Biochemist: The target is a DUF5133 domain-containing protein from Streptomyces.

Target sequence: MLLPDRNTVDRLLRQYRAQERTVLARPCDLSARRRFEDTAYTLCVLMGERTAREAVHAAERHLGGSHPASRQALEGLPGA

Starting nanobody, numbered sequentially: EVQLVESGGGLVQAGGSLRLSCVASGITFSRYAMAWYRQPPGNERDWVATIARRTKLYADSVKGRFTVSRDNAKNTLYLQMNSLEPEDTATYYCWDYGSKIWGQGTLVTVSS

In silico complex, binder last:
Amino acid sequence: MLLPDRNTVDRLLRQYRAQERTVLARPCDLSARRRFEDTAYTLCVLMGERTAREAVHAAERHLGGSHPASRQALEGLPGA
Amino acid sequence: EVQLVESGGGLVQAGGSLRLSCVASGITFSRYAMAWYRQPPGNERDWVATIARRTKLYADSVKGRFTVSRDNAKNTLYLQMNSLEPEDTATYYCWDYGSKIWGQGTLVTVSS
């Protein structure tokens, strides 16, 4: 297993999600889109997946393996 | 056939610097993604740094001290290592994510 440590994967996944939100909020911001595409590519490379969707799922599995009950509890949590 | 050759390792005192190189030979250098790993004596191979397009990632233990870079015209991956510590002693390997091959490794020894 040649993956980076969990902290690195967690930070990259958080960066991916933050950048995705920025692109959605500012769809004409080309530099934000470039940063998001670079982060998505990097996540695909590190997780060994062909698409960002698959890479996100692989990263979530890698991180969530420490707390499977937490993942299930999050699905049942009340809204804010 | 892709072959990766690391060089630049050696003996250095703590606080010193070294620059490692990894040259792809016999084939066009990959533009995708490459990494540095290291294997301390008696331990498993650990991730050090990745360069993927414009993105550079570092293990927490080397952030601020190590810089990964590449020169595609020279088919060369670099690792600039500054402020070396005895804990950085290891054989350093380059890895090509595209071809999934390792180099032969270059030994770095950091003395106190």
């Amino acid at each position: 297993m040649l993956l980076p440590d969990r902290n690195t994967v967690d930070r990259l996944l958080r960066q991916y999600r933050a950048q995705e939100r920025t692109v959605l909020a500012r769809p004409c911001d080309l530099s934000a889109r470039r940063r998001f595409e670079d982060t998505a590519y990097t996540l695909c490379v590190l997780m060994g997946e062909r698409t960002a969707r698959e890479a996100v799922h692989a990263a979530e599995r890698h991180l969530g393996g420490s707390h499977p009950a937490s993942r299930q509890a999050l699905e049942g949590l009340p809204g804010a | 056939e892709v072959q990766l050759v690391e060089s630049g390792g050696g003996l250095v005192q703590a606080g010193g610097s070294l620059r490692l190189s990894c040259v792809a030979s016999g084939i066009t250098f990959s533009r995708y993604a490459m990494a540095w790993y290291r294997q301390p004596p008696g331990n498993e191979r650990d991730w050090v740094a990745t360069i993927a397009r414009r993105t550079k990632l570092y293990a927490d233990s080397v952030k601020g001290r190590f810089t990964v870079s590449r020169d595609n015209a020279k088919n060369t991956l670099y690792l600039q290592m500054n402020s070396l510590e005895p804990e950085d002693t290891a054989t350093y390997y380059c890895w090509d994510y595209g071809s999934k091959i390792w180099g032969q490794g270059t030994l770095v020894t950091v003395s106190s």

Structural biologist: Every structure and binding outcome here is predicted, not measured.

Biochemist: Where does a nanobody with Arg54 to Tyr, Tyr97 to His and Ser99 to Glu land relative to the start?

Structural biologist: Below it, in the prediction. In CDR2, Arg54 forms a salt bridge with target Asp38, though it also lies near the like-charged target Arg34. Tyr trades both for packing and a backbone hydrogen bond with Asp38. In CDR3, His97 keeps target Val45 but loses Leu46, while position 99 makes no lasting contact. Binder Arg53 and Thr55 gain hydrogen bonds to Asp38, but Ala33, Ala52 and Arg53 lose packing, which may outweigh them. The start remains the working design.

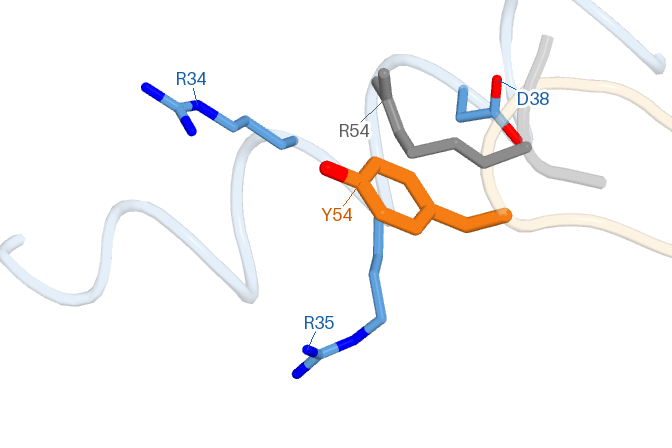
Arg54 to Tyr near target Arg34, Arg35 and Asp38, with the old side chain gray, the new one orange and target residues blue. Dashes in these pictures mark polar contacts in a single prediction; the text follows the consensus of the predictions, so the two can differ.

Biochemist: Do Ala52 to Phe, Arg53 to Phe and Tyr58 to Glu, all in CDR2, weaken the interaction?

Structural biologist: Yes, the predicted interaction is much weaker, with no reliable placement of the binder. Ala52 normally sits against target Tyr41 and Thr42, Arg53 against Tyr41, and Tyr58 grazes Thr8 and Arg11. The new rings may crowd that helix, but the changes can't be separated.

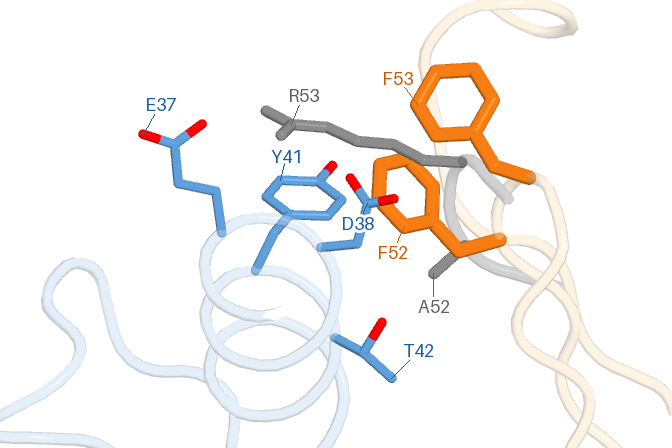
Ala52 to Phe and Arg53 to Phe beside target Asp38, Tyr41 and Thr42.

Biochemist: I only have budget for improvements. Does Ala33 to Tyr with Arg53 to Met and Tyr97 to Val qualify?

Structural biologist: It doesn't; predicted binding falls steeply, and no dependable complex emerges. Ala33, in CDR1, and Tyr97 both touch target Val45, so this mutant reshapes that patch from both sides while also replacing the arginine on Tyr41.

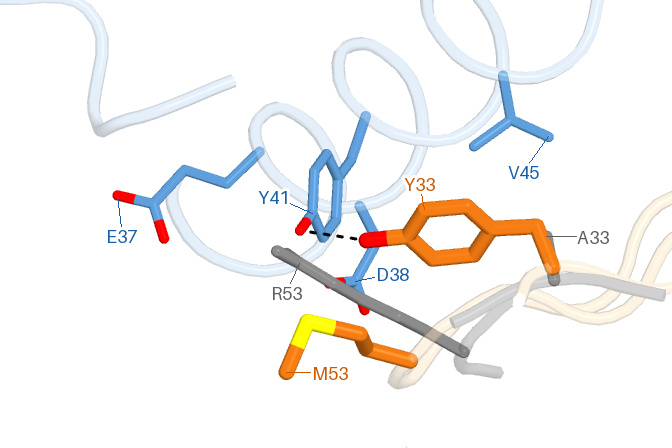
Ala33 to Tyr and Arg53 to Met near target Asp38, Tyr41 and Val45.

Biochemist: So if I introduce Ala52 to Phe alone, does binding go down?

Structural biologist: Yes, it drops sharply in the model. The ring lies on target Asp38 and Tyr41, giving up Thr42. Binder Arg53 gains a salt bridge to Asp38 and Leu57 reaches target Leu12, but Arg53 leaves Tyr41 and Ala33 leaves Val45. I infer that the ring is too bulky and shifts its neighbors.

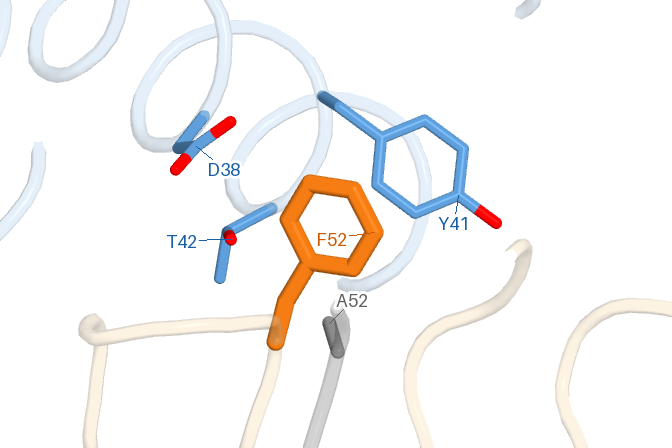
Ala52 to Phe with target Asp38, Tyr41 and Thr42.

Biochemist: Do Ala52 to Tyr, Arg53 to Ala and Arg54 to Asn strengthen binding?

Structural biologist: No, computed binding gets far weaker, and the binder's position becomes uncertain. Another ring at 52 fits the crowding idea, but the mutant also removes the arginines that meet target Tyr41 and Asp38.

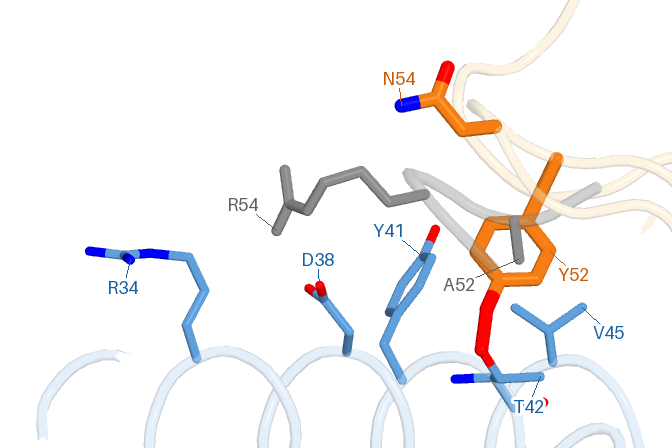
Ala52 to Tyr and Arg54 to Asn near target Arg34, Asp38, Tyr41 and Thr42.

Biochemist: Will Thr55 to Ser let the binder engage more strongly?

Structural biologist: No, about as strongly, by prediction. Ser keeps this CDR2 position's hydrogen bond to target Thr42 but loses the packing, so the threonine methyl seems to add little. We keep Thr55.

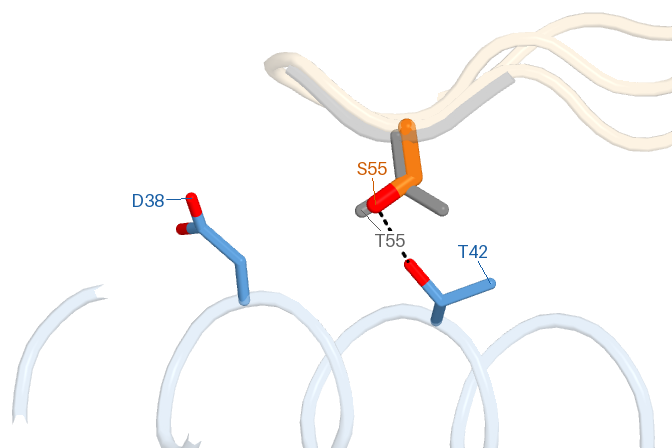
Thr55 to Ser with target Asp38 and Thr42.

Biochemist: Where does Ala52 to Val land?

Structural biologist: On par in the model, so it isn't adopted. Val holds target Tyr41 and Thr42 and adds Val45, while binder Thr55 loses its hold on Thr42. Gain and loss may cancel. There is apparently room here for a small branched side chain.

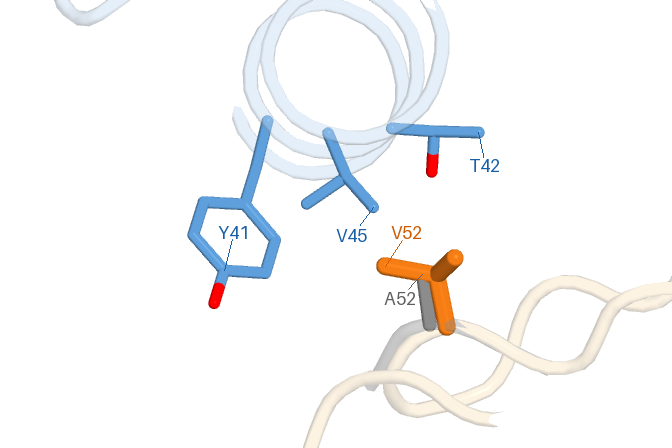
Ala52 to Val with target Tyr41, Thr42 and Val45.

Biochemist: Do Arg54 to Thr, Lys56 to Thr and Leu57 to Val weaken the interaction?

Structural biologist: No, the predicted interaction is essentially unaffected. Thr54 hydrogen-bonds to target Asp38, and binder Arg53 takes over the salt bridge. Position 56 has no stable contact either way. The shorter Val57 keeps target Leu46 but loses Thr42; binder Trp47 picks up Leu46, and Thr55 loses its hydrogen bond. Arg54 looks replaceable, but the working design stays unchanged.

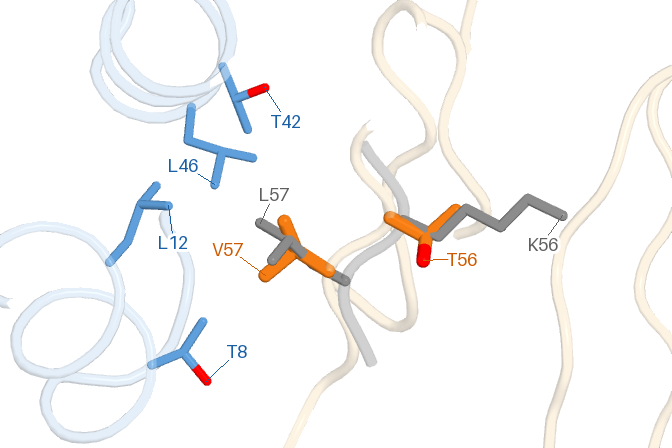
Leu57 to Val and Lys56 to Thr near target Leu12, Thr42 and Leu46.

Biochemist: Does Ala33 to Ile with Ala52 to Asn and Leu57 to Trp earn a place in my budget?

Structural biologist: It doesn't; expected binding is far lower, without a trustworthy docking. All three side chains grow where the originals already touch target Tyr41, Thr42, Val45 or Leu46, so overpacking is plausible.

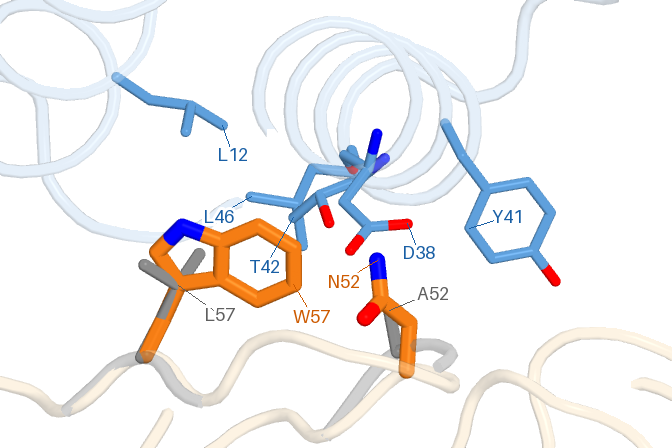
Leu57 to Trp and Ala52 to Asn, overlaid on the earlier design's pose, near target Tyr41, Thr42 and Leu46.

Biochemist: And if I introduce only Ala33 to Val, does binding go down?

Structural biologist: Yes, predicted binding drops heavily, and the model can't settle on a complex. The alanine methyl rests on target Val45, and even this modest enlargement seems too much. That could also account for the earlier mutants with Tyr or Ile here.

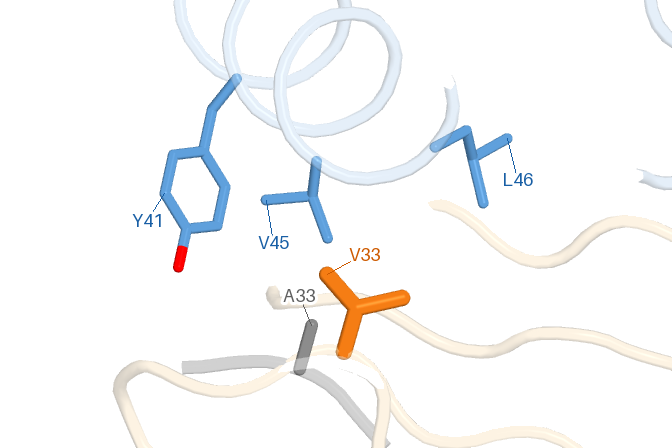
Ala33 to Val with target Tyr41, Val45 and Leu46.

Biochemist: Does Lys56 to Ile strengthen binding?

Structural biologist: Yes, it strengthens predicted binding, and this becomes the working design. Neither side chain at this CDR2 position stays in touch with the target, so contacts don't explain the gain.

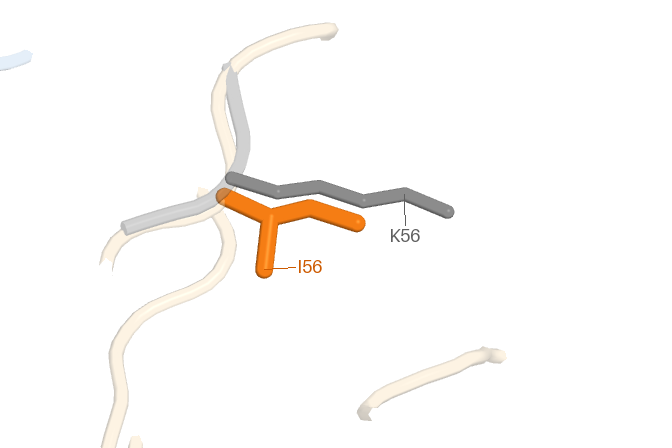
Lys56 to Ile, with no target residue close enough to draw.

Biochemist: On that background, will Ala33 to Met, Arg53 to Val and Thr55 to Tyr give stronger engagement?

Structural biologist: No, far weaker in the prediction, with no credible arrangement. Arg53 now forms a salt bridge with target Asp38 besides lying on Tyr41, and Val can't supply that charge. Tyr replaces the threonine bonded to Thr42, and enlarging Ala33 may be enough trouble by itself.

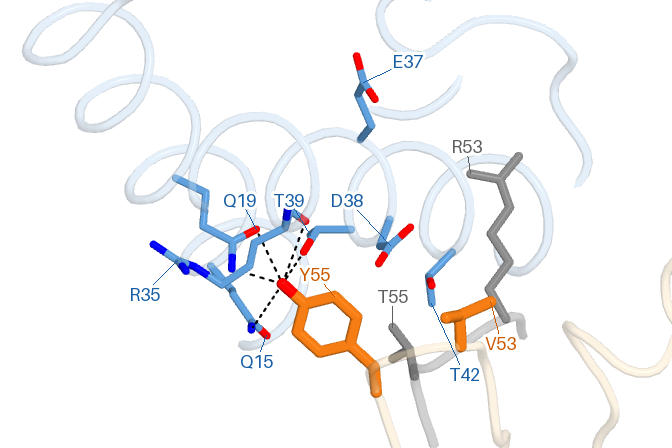
Thr55 to Tyr and Arg53 to Val near target Asp38, Thr39 and Thr42.

Biochemist: Where does the mutant with Thr55 to Ile, Gly98 to Arg and Lys100 to Arg land?

Structural biologist: Above the working design in predicted binding, so all three changes carry forward. Ile55 gives up the hydrogen bond to target Thr42 but packs across Asp38, Thr39 and Thr42, and binder Arg53 adds packing on Asp38. Positions 98 and 100, in CDR3, have no persistent contact before or after. Broader nonpolar contact is a plausible cause, though Ile55 isn't tested alone.

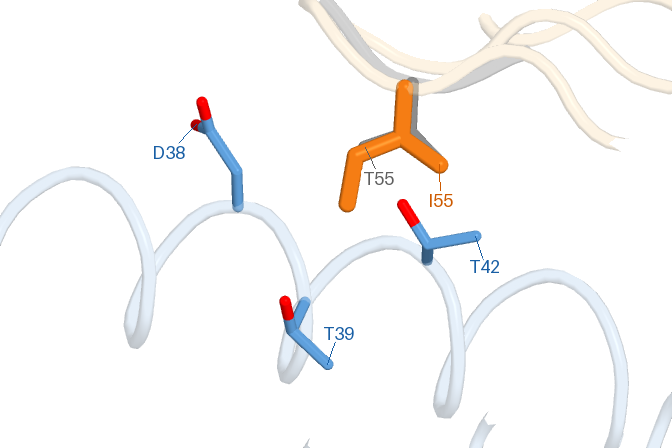
Thr55 to Ile with target Asp38, Thr39 and Thr42.

Biochemist: Do Phe29 to Leu, Ser30 to Gly and Arg54 to Ser weaken the interaction?

Structural biologist: No, the modelled interaction tightens, and this is the new working design. Ser54 swaps the salt bridge with target Asp38 for a hydrogen bond and removes a positive charge from beside target Arg34. The CDR1 changes make no regular contact themselves, but nearby binder Arg31 gains a salt bridge to Asp38, and Ala33 gains Tyr41. Less repulsion and a repositioned CDR1 may both contribute.

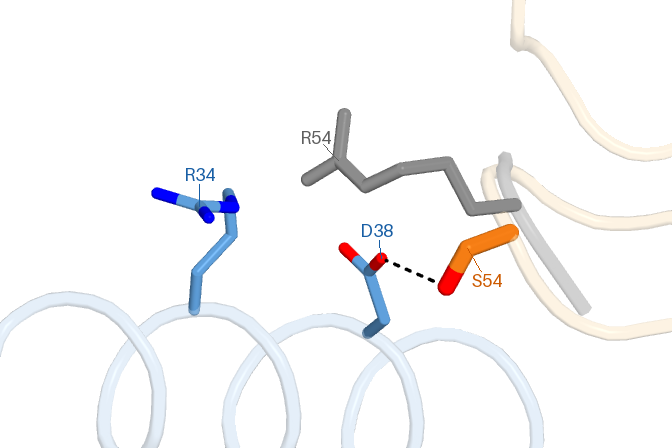
Arg54 to Ser with target Arg34 and Asp38.

Biochemist: Does Ala33 to Gln with Arg53 to Lys and Tyr97 to Arg qualify for the budget?

Structural biologist: It doesn't; computed binding falls a long way, leaving no convincing complex. Ala33 now packs on target Tyr41 and Val45, with a backbone hydrogen bond to Tyr41, and Gln probably doesn't fit. Lys53 retains the charge suited to Asp38, but Arg97 replaces the ring on nonpolar Val45 with a charged side chain.

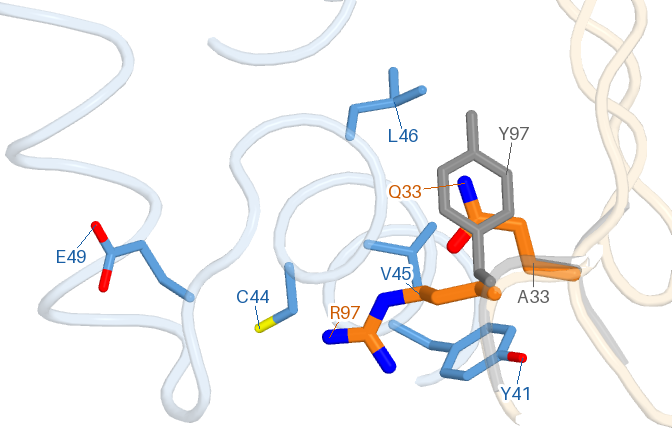
Ala33 to Gln and Tyr97 to Arg, overlaid on the earlier design's pose, near target Tyr41, Val45 and Glu49.

Biochemist: So if I introduce Ser54 to Tyr, Tyr97 to Arg and Arg100 to Ser, does binding go down?

Structural biologist: Yes, it drops greatly in the prediction, again without a reliable placement. The mutant replaces the serine bonded to target Asp38 and the tyrosine on Val45; Arg100 has no steady contact to lose. Tyr54 and Arg97 each appear in earlier weaker mutants, but never alone, so neither can be singled out.

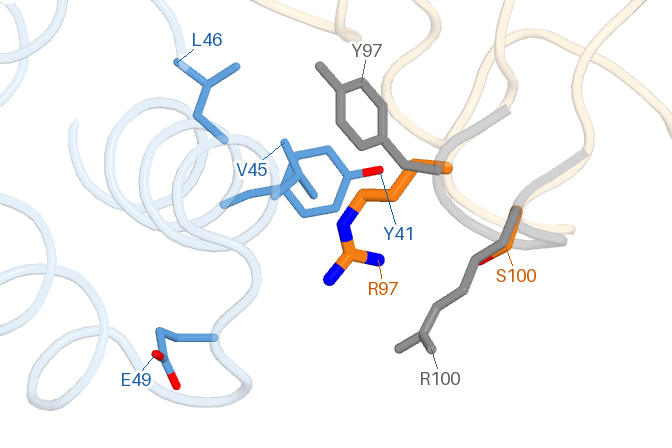
Tyr97 to Arg and Arg100 to Ser, overlaid on the earlier design's pose, near target Val45, Leu46 and Glu49.

Biochemist: Which design is best overall?

Structural biologist: The one carrying Phe29 to Leu, Ser30 to Gly, Arg54 to Ser, Thr55 to Ile, Lys56 to Ile, Gly98 to Arg and Lys100 to Arg. It is predicted to bind far better than the start, with a confidently modelled interface.

Final sequence: EVQLVESGGGLVQAGGSLRLSCVASGITLGRYAMAWYRQPPGNERDWVATIARSIILYADSVKGRFTVSRDNAKNTLYLQMNSLEPEDTATYYCWDYRSRIWGQGTLVTVSS

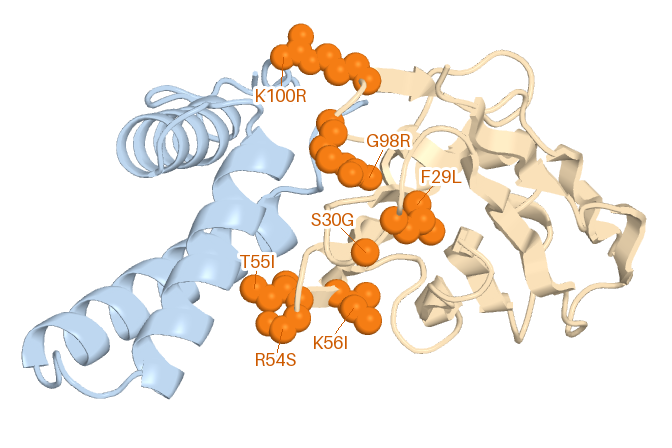
The final complex, with the target pale blue, the binder pale orange and side chains that differ from the start as orange spheres.

Biochemist: What does this target want from a binder?

Structural biologist: The predictions favor a close fit along the target helix from Asp38 to Leu46. Against Tyr41, Thr42 and Val45, that means Ala at binder position 33, Ala or Val at 52, and Tyr retained at 97. Around target Asp38, they favor Arg31 and Arg53 for charge pairing, a small hydroxyl side chain at 54 and nonpolar Ile at 55, although the changes at 54 and 55 help only as parts of groups. Ile56 is favored without an evident contact.

The rest of the modelled interface is unchanged in sequence. Binder Thr50 meets target Leu46, and Leu57 meets Thr8 and Leu12. Framework Tyr37, Arg45, Asp46, Trp47 and Trp102 hold the target's N-terminal stretch, while Asp60 pairs with target Arg11.

The clearest things to avoid are enlarging Ala33 and placing an aromatic ring at 52. Replacing Arg53 or Tyr97 also looks risky, though that evidence comes only from combined changes.